Designing a minibinder for peptidoglycan-associated lipoprotein

The target is peptidoglycan-associated lipoprotein from Burkholderiales.

Target sequence: MLRMKKTLSYTLLVSALVLAGCSSTKLDDQAGADTGVIPTSPQDGSQTGISGIDLTASSIPGEGPANVSHIVYFDFDSYVVKPEYQSTLQSHADFLRNHTDYTVVLEGHTDDLGGREYNLALGQRRAEAVRQTLDLLGVPASRIEAVSYGMERPRVSGSTEEARAQNRRVEIRYNR

Starting binder sequence: QSKFSDEGLDRIFKLWTQEPAKKNPELAEKYEKKWKAAKSLEEKIAVIEEMIKEGDPPARIEYEHMLRFIKKRNGLQ

Predicted structure:
């Protein structure tokens, strides 16, 4: 029962509410609160959702395309490069085609579930999937090395699903 | 001695074969039967080598990557 908003409308549960913020789109203009704390924190793509991933969060200044993430995340037990990474990988491919003095190492990683040797293989397969995508985007495979660390180099320690999602990844590392 | 259990080798086999299998299920069934019948690492490697010889170019690349991975982890060249 909100007193103000009919303009709601989507409005929902709201203004007071919240307790914790959930996103809603839309609503922030009127919530008047800084509950819409800059949503940069929830955009830290720890999930598979497309809108929840901040595709620039892991960019490395001076290496590769500006403001483009060097990390591709994967679903559990998957090596499929998800569609939301198409523009990220296109930007890396464009950089590599325009800067022929660079090569790249793709480093595959897994979460802590499963056996150590299987995770080395899964990490390898993930890195190879990213390599294949870059190859299709015009970067010769000879400029791309794909390696795996399996579960040995977690980005985030711990066994929560949030940590595991951050560890299921391929990192892009440039060399010249 | 293999660095992998039989179950581990089967899961690894699937990582590189499941996409080619979607494109040619009959050939995939043939190789899966040969893989299951192979009892040693050497016999399993021979199955992959046959798959490389018979695979079309996209599948052959996947099978070569699998073979390289398995050999490297077992100290073979």

Nothing here comes from an assay: the structures and all effects on binding are a model's predictions.

1. Q: The starting binder is the first baseline. What do p.Phe69Tyr and p.Arg73Leu, both in its helix 4, do together? A: Predicted affinity falls sharply. In the baseline, Phe69 rests against target Leu120, Ala121 and Gln124, while Arg73 forms a salt bridge with target Glu117 and touches Leu120. The variant cannot be placed reliably on the target. Adding a hydroxyl at a largely nonpolar patch and removing a charge pair could each be costly.

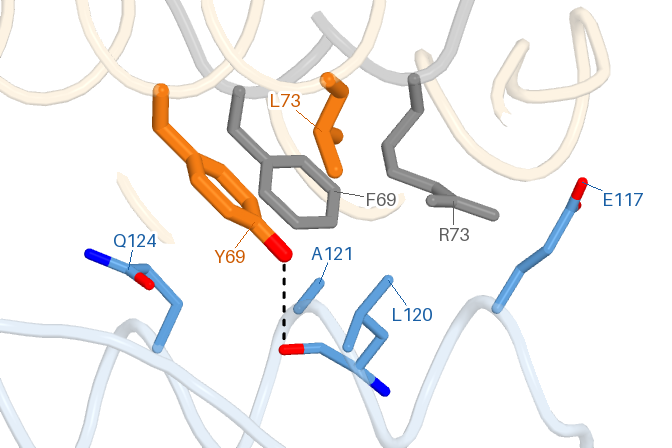
Edits p.Phe69Tyr and p.Arg73Leu, with old side chains in gray, new ones in orange, and target Glu117, Leu120, Ala121 and Gln124 in blue. Each close-up shows one of several predicted models, with close polar atoms joined by dashes; the description keeps to bonds found in a majority of the models.

2. Q: How does the binder fare with p.Leu15Ala in helix 1 and p.Leu27Ala in helix 2? A: It badly underperforms the baseline in silico, and no dependable complex emerges. Binder Leu15 nestles among target Tyr79, Tyr118, Ala121 and Leu122, whereas binder Leu27 has no lasting contact with the target. Alanine probably leaves the Leu15 site underfilled, although an effect of position 27 on the binder's fold cannot be excluded.

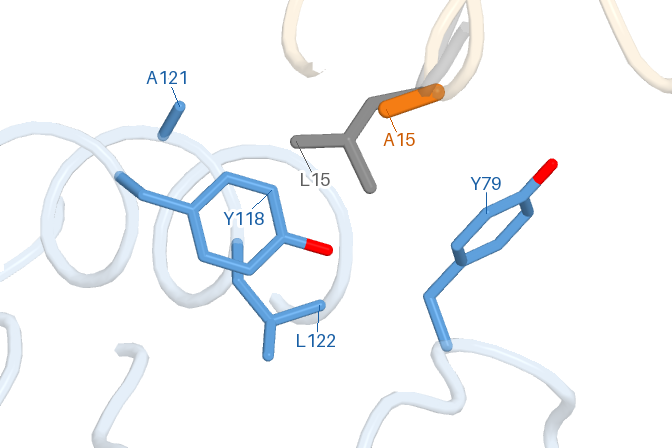
Edit p.Leu15Ala, overlaid on the baseline pose, with target Tyr79, Tyr118, Ala121 and Leu122.

3. Q: What follows from p.Leu15Met with p.Phe69Lys? A: The binder is far less likely to bind, by the model, which finds no trustworthy placement for it. Flexible methionine replaces branched leucine beside target Tyr118 and Leu122, and charged lysine replaces the ring beside target Leu120 and Ala121. Either could disturb the hydrophobic fit, and this round does not separate them.

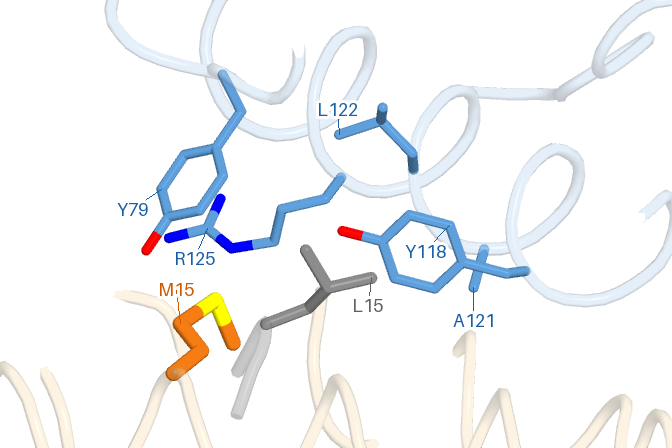
Edit p.Leu15Met, overlaid on the baseline pose, with target Tyr79, Tyr118, Ala121, Leu122 and Arg125.

4. Q: What happens with p.Arg11Gln in helix 1 and p.His65Pro in helix 4? A: Predicted affinity rises, and both edits enter the baseline. Binder Gln11 keeps arginine's contact with target Tyr118 but not its salt bridge to Asp77. Binder Pro65 still touches target Glu128, without histidine's hydrogen bond. The binder also shifts: its Phe4 reaches target Leu120 and its Ser5 hydrogen-bonds to target Glu117, while its Ile12 and Trp16 ease away from target Ala121 and Trp16 loses its hydrogen bond to Glu128. The new seating may outweigh the lost bonds, but neither edit can be credited alone.

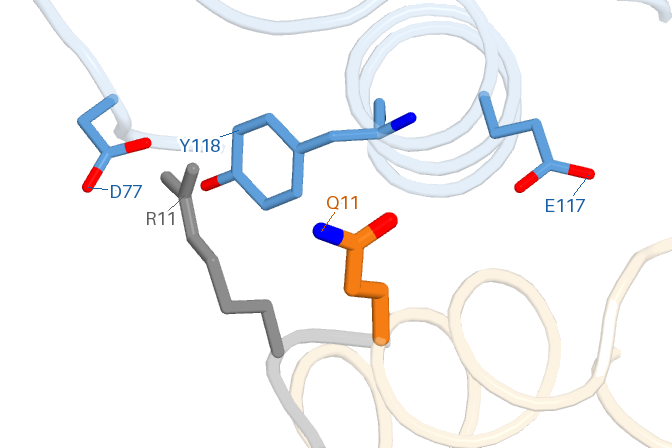
Edit p.Arg11Gln with target Asp77, Glu117 and Tyr118.

5. Q: What is the effect of p.Trp16His in helix 1? A: The variant is far inferior to the baseline by the score. Binder Trp16 spreads across target Gln124, Arg125 and Glu128. Histidine lies against Arg125 and hydrogen-bonds to Glu128, and binder Gln18 gains a hydrogen bond to target Tyr79. These polar gains apparently cannot replace the broad surface of the indole ring.

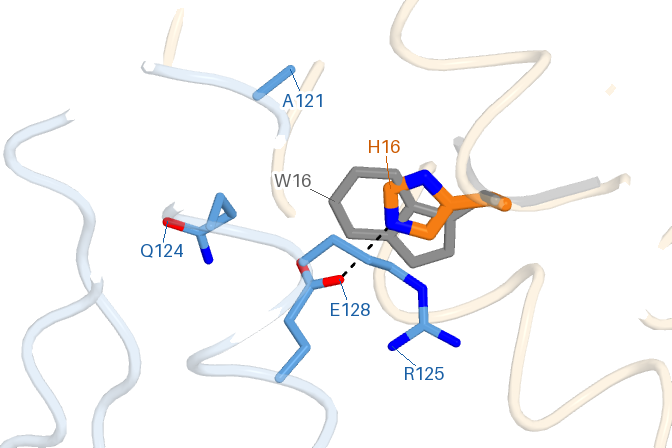
Edit p.Trp16His with target Ala121, Gln124, Arg125 and Glu128.

6. Q: How do p.Gly8Tyr and p.Glu19Asp, both in helix 1, affect the binder? A: They are predicted to diminish binding greatly, and the bound arrangement becomes uncertain. In the baseline, the backbone of Gly8 hydrogen-bonds to target Glu117, and binder Glu19 leans on target Tyr79. Tyrosine may not fit where glycine allows a close approach, and the shorter aspartate may fail to reach Tyr79.

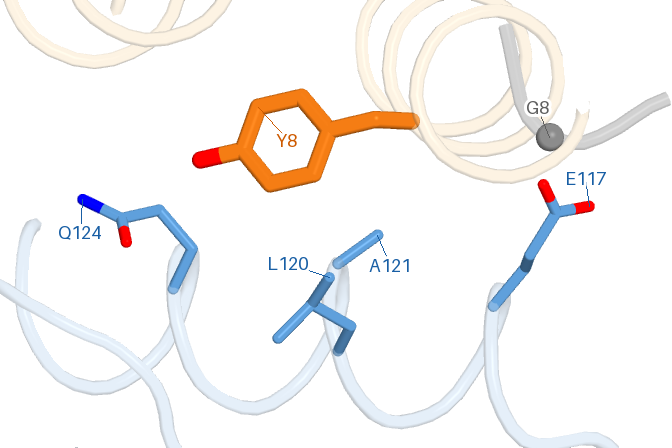
Edit p.Gly8Tyr, overlaid on the baseline pose, with target Glu117, Leu120, Ala121 and Gln124.

7. Q: What does p.Lys72Arg in helix 4 do? A: Predicted affinity is about the same, so the baseline keeps lysine. Binder Lys72 forms a salt bridge with target Glu145, whereas arginine only grazes target Gln124 and Ala146. Losing the bridge at so little cost suggests that it contributes little, as is common for charge pairs exposed to water.

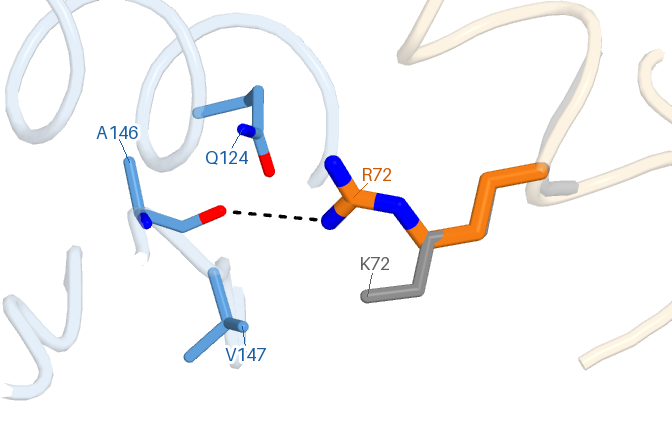
Edit p.Lys72Arg, with the old binder overlaid on the new pose, near target Gln124, Ala146 and Val147.

8. Q: How does p.Gln11Lys compare with the baseline? A: It underperforms by a wide margin in silico. Both side chains lie against target Tyr118, and elsewhere binder Arg73 loses contact with target Leu120. These contacts do not explain so large a drop. One possibility is that a neutral amide suits this site better than a positive charge.

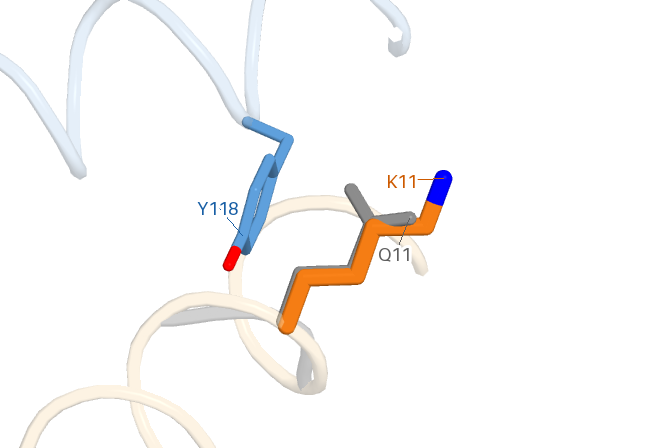
Edit p.Gln11Lys, with the old binder overlaid on the new pose, beside target Tyr118.

9. Q: What comes of p.Phe4His in the binder's N-terminal loop with p.Ile61Val in helix 4? A: Predicted affinity falls steeply, and the model cannot settle on a bound position. Binder Phe4 had covered target Glu117 and Leu120, and binder Ile61 had touched target Gln132. A more polar ring and a shorter branch both remove hydrophobic surface, so either could be responsible.

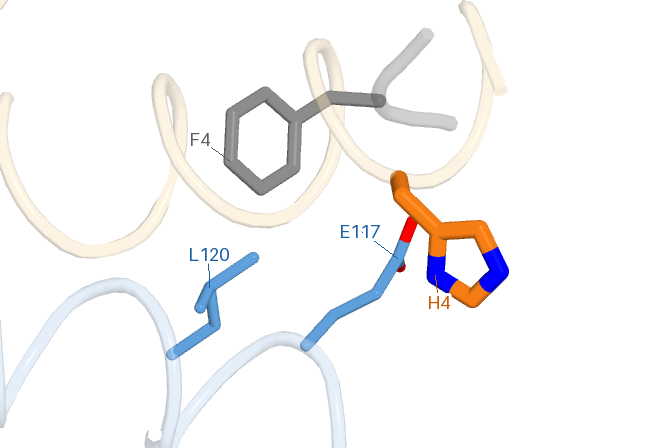
Edit p.Phe4His, overlaid on the baseline pose, with target Glu117 and Leu120.

10. Q: What about p.Ile61Arg and p.Arg68Gln, both in helix 4? A: The variant is level with the baseline by the score, and neither edit is kept. Binder Arg61 only brushes target Gln132, which isoleucine had pressed against. Binder Gln68 removes a positive charge near target Arg131 but makes no stable contact. Reduced repulsion may offset looser packing, or both changes may matter little.

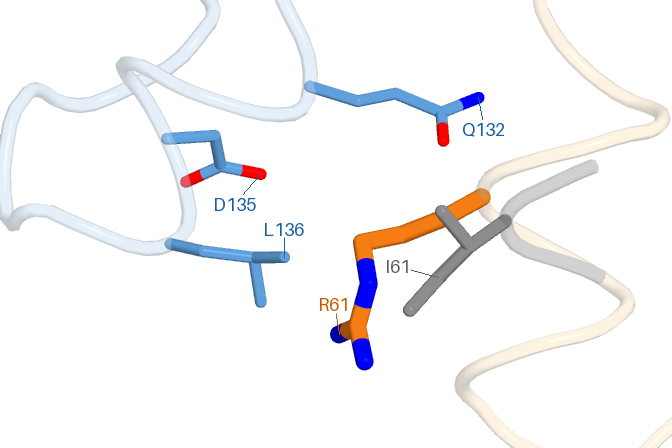
Edit p.Ile61Arg with target Gln132, Asp135 and Leu136.

11. Q: What results from p.Gln18Tyr in helix 1? A: The binder is about as likely to bind, by the model, and the baseline stands. Like glutamine, tyrosine only skims target Tyr79. Binder Glu19 gains a backbone hydrogen bond to that residue, while binder Arg73 parts from target Leu120. Placing one aromatic ring near another does not guarantee that they stack.

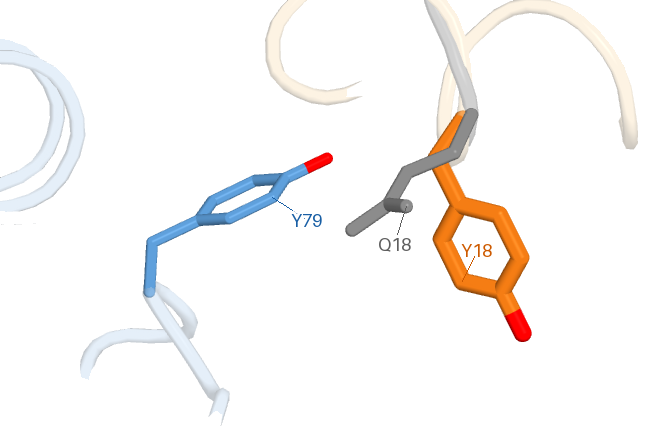
Edit p.Gln18Tyr, with the old binder overlaid on the new pose, beside target Tyr79.

12. Q: How does p.Gln18Glu fare at the same position? A: Predicted affinity hardly moves, and glutamine stays. Glutamate turns a faint contact with target Tyr79 into closer packing and a hydrogen bond. The cost of stripping water from a carboxylate may cancel that gain. With amide, ring and acid performing alike, binder position 18 appears tolerant.

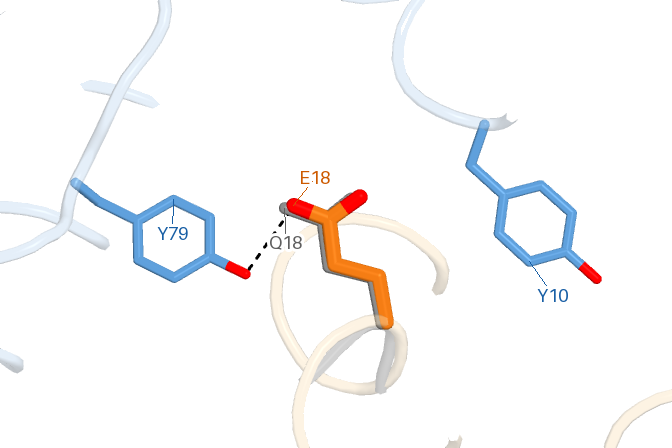
Edit p.Gln18Glu, with the old binder overlaid on the new pose, near target Tyr10 and Tyr79.

13. Q: What does p.Phe69Tyr do on its own? A: It is predicted to diminish binding severely. Binder Phe69 contacts target Leu120, Ala121 and Gln124, but tyrosine retains only Gln124, and binder Phe4 also loses Leu120. This round isolates the added hydroxyl, which probably fits poorly against the nonpolar patch. That reading agrees with rounds 1 and 3, where position 69 also becomes more polar.

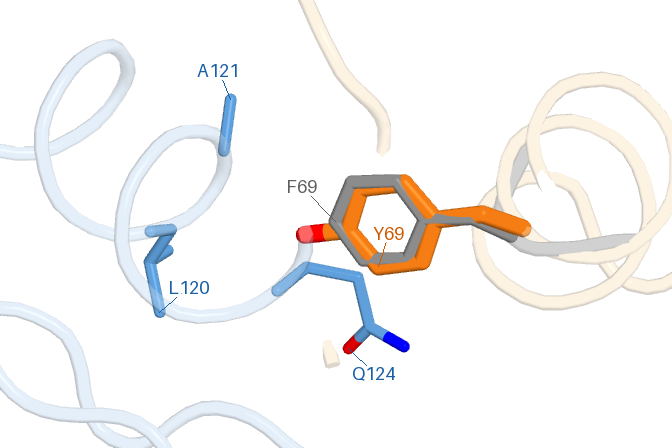
Edit p.Phe69Tyr with target Leu120, Ala121 and Gln124.

14. Q: What is the outcome of p.Phe4Leu with p.Gln11Arg? A: By the score, the pair is markedly inferior. Binder Leu4 scarcely reaches target Glu117 and lacks phenylalanine's contact with Leu120. Binder Arg11 still meets target Tyr118 but does not recover its original salt bridge to Asp77, and binder Ile12 settles back against target Ala121. The lost ring and the restored charge are both plausible causes.

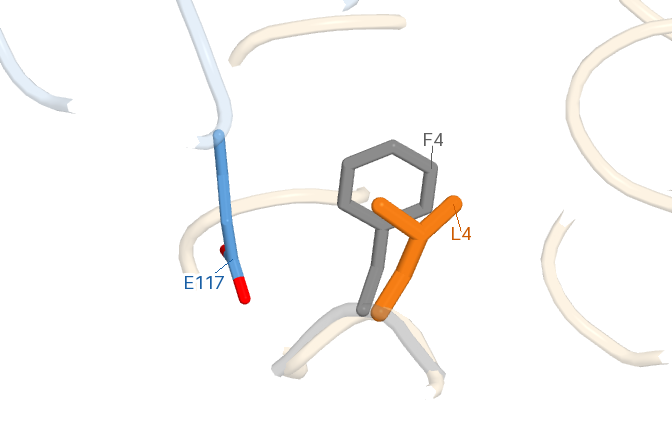
Edit p.Phe4Leu, with the old binder overlaid on the new pose, beside target Glu117.

15. Q: How does the binder respond to p.Ile12Thr in helix 1? A: The edit is predicted to boost binding and joins the baseline. Isoleucine and threonine both make only glancing contact with target Ala121, and binder Arg73 loses contact with target Leu120, so the contacts do not explain the gain. A smaller, more polar side chain may suit a position that does little packing against the target.

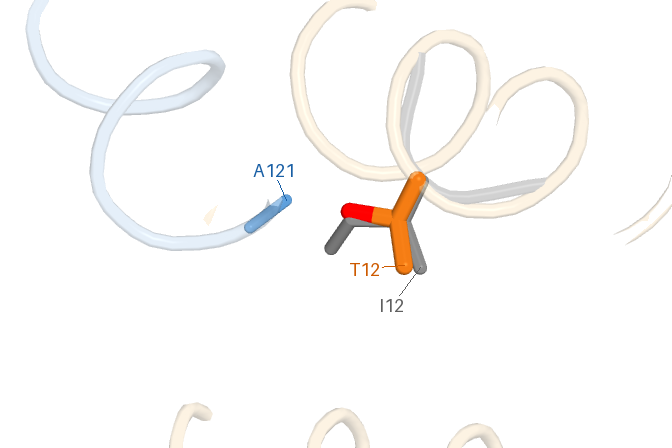
Edit p.Ile12Thr, with the old binder overlaid on the new pose, beside target Ala121.

16. Q: What happens when p.Gln11Phe is combined with p.Asp56Trp in a binder loop? A: The model finds the variant much less likely to bind and gives it no reliable position. Binder Gln11 had rested on target Tyr118, while binder Asp56 had no consistent target partner. Phenylalanine might crowd the interface, or tryptophan might upset the loop; the cause remains open.

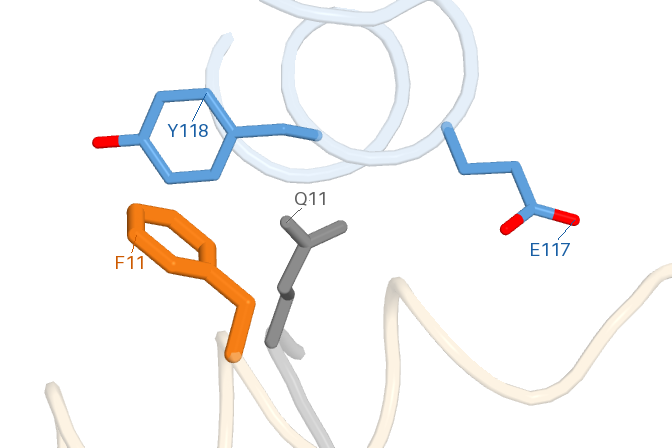
Edit p.Gln11Phe, overlaid on the baseline pose, with target Glu117 and Tyr118.

17. Q: What do p.Glu62Phe and p.Pro65His, both in helix 4, do together? A: The variant outperforms the baseline in silico, and both edits are kept. Binder Phe62 trades a salt bridge with target Arg125 for packing across Arg125, Glu128 and Gln132. Where proline only touched target Glu128, binder His65 lies against both Glu128 and Arg131 and hydrogen-bonds to each. The binder shifts: its Leu15 gains a backbone hydrogen bond to target Arg125, its Gln18 packs and hydrogen-bonds with target Tyr79, and its Arg68 moves clear of target Arg131. Broader coverage and a more regular helix without proline may both help, though neither edit is tested alone.

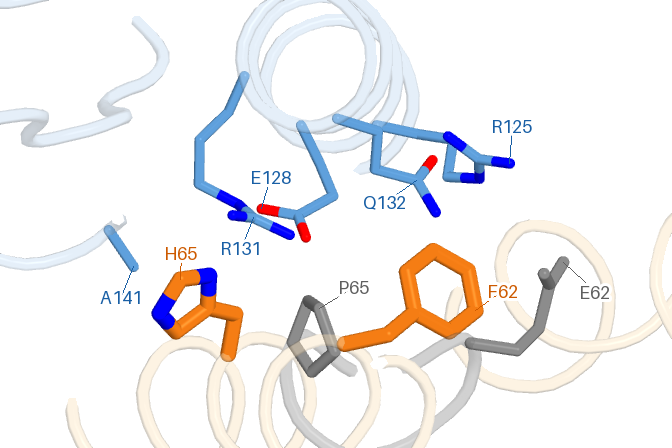
Edits p.Pro65His and p.Glu62Phe with target Arg125, Glu128, Arg131, Gln132 and Ala141.

The best design overall is that of round 17, which is far superior to the start by the score and has a confidently predicted interface. It carries p.Arg11Gln, p.Ile12Thr and p.Glu62Phe, with position 65 back at its original histidine.

Final binder sequence: QSKFSDEGLDQTFKLWTQEPAKKNPELAEKYEKKWKAAKSLEEKIAVIEEMIKEGDPPARIFYEHMLRFIKKRNGLQ

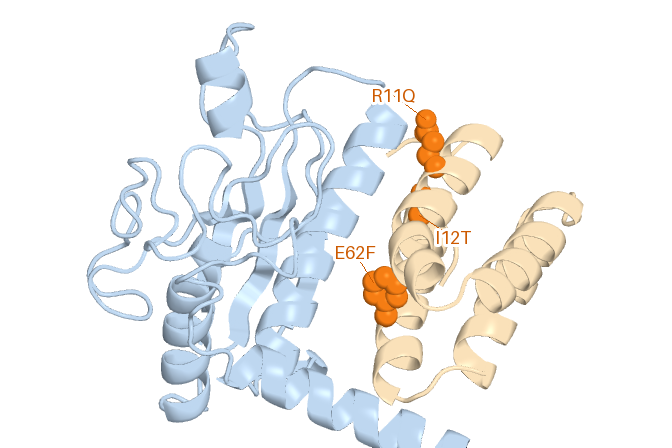
The whole final complex, with the target in pale blue, the binder in pale orange and side chains that differ from the start as orange spheres.

The predictions favor a binder that covers the target's helical face from Glu117 to Gln132, along with the loop residue Tyr79, using well-fitted hydrophobic side chains. The clearest evidence, from single edits, supports a broad ring at binder Trp16 and a hydroxyl-free ring at Phe69. Contacts and paired edits also support binder Leu15 among the target's Tyr79, Tyr118, Ala121 and Leu122, binder Phe4 over target Leu120, and binder Phe62 with a hydrogen-bonding His65 around target Glu128.

Around this core, the model favors neutral polar side chains at binder positions 11 and 12, and the best design retains Ser5 and Gly8, small residues that hydrogen-bond to target Glu117. Binder positions 18 and 72 tolerate the replacements tried, as do 61 and 68 when changed together. The predictions argue against shrinking Trp16, adding polarity at 69 or placing lysine at 11 and, less directly, against trimming Leu15, replacing Phe4 or adding bulk at 8. They also caution against giving up close packing merely to gain a hydrogen bond.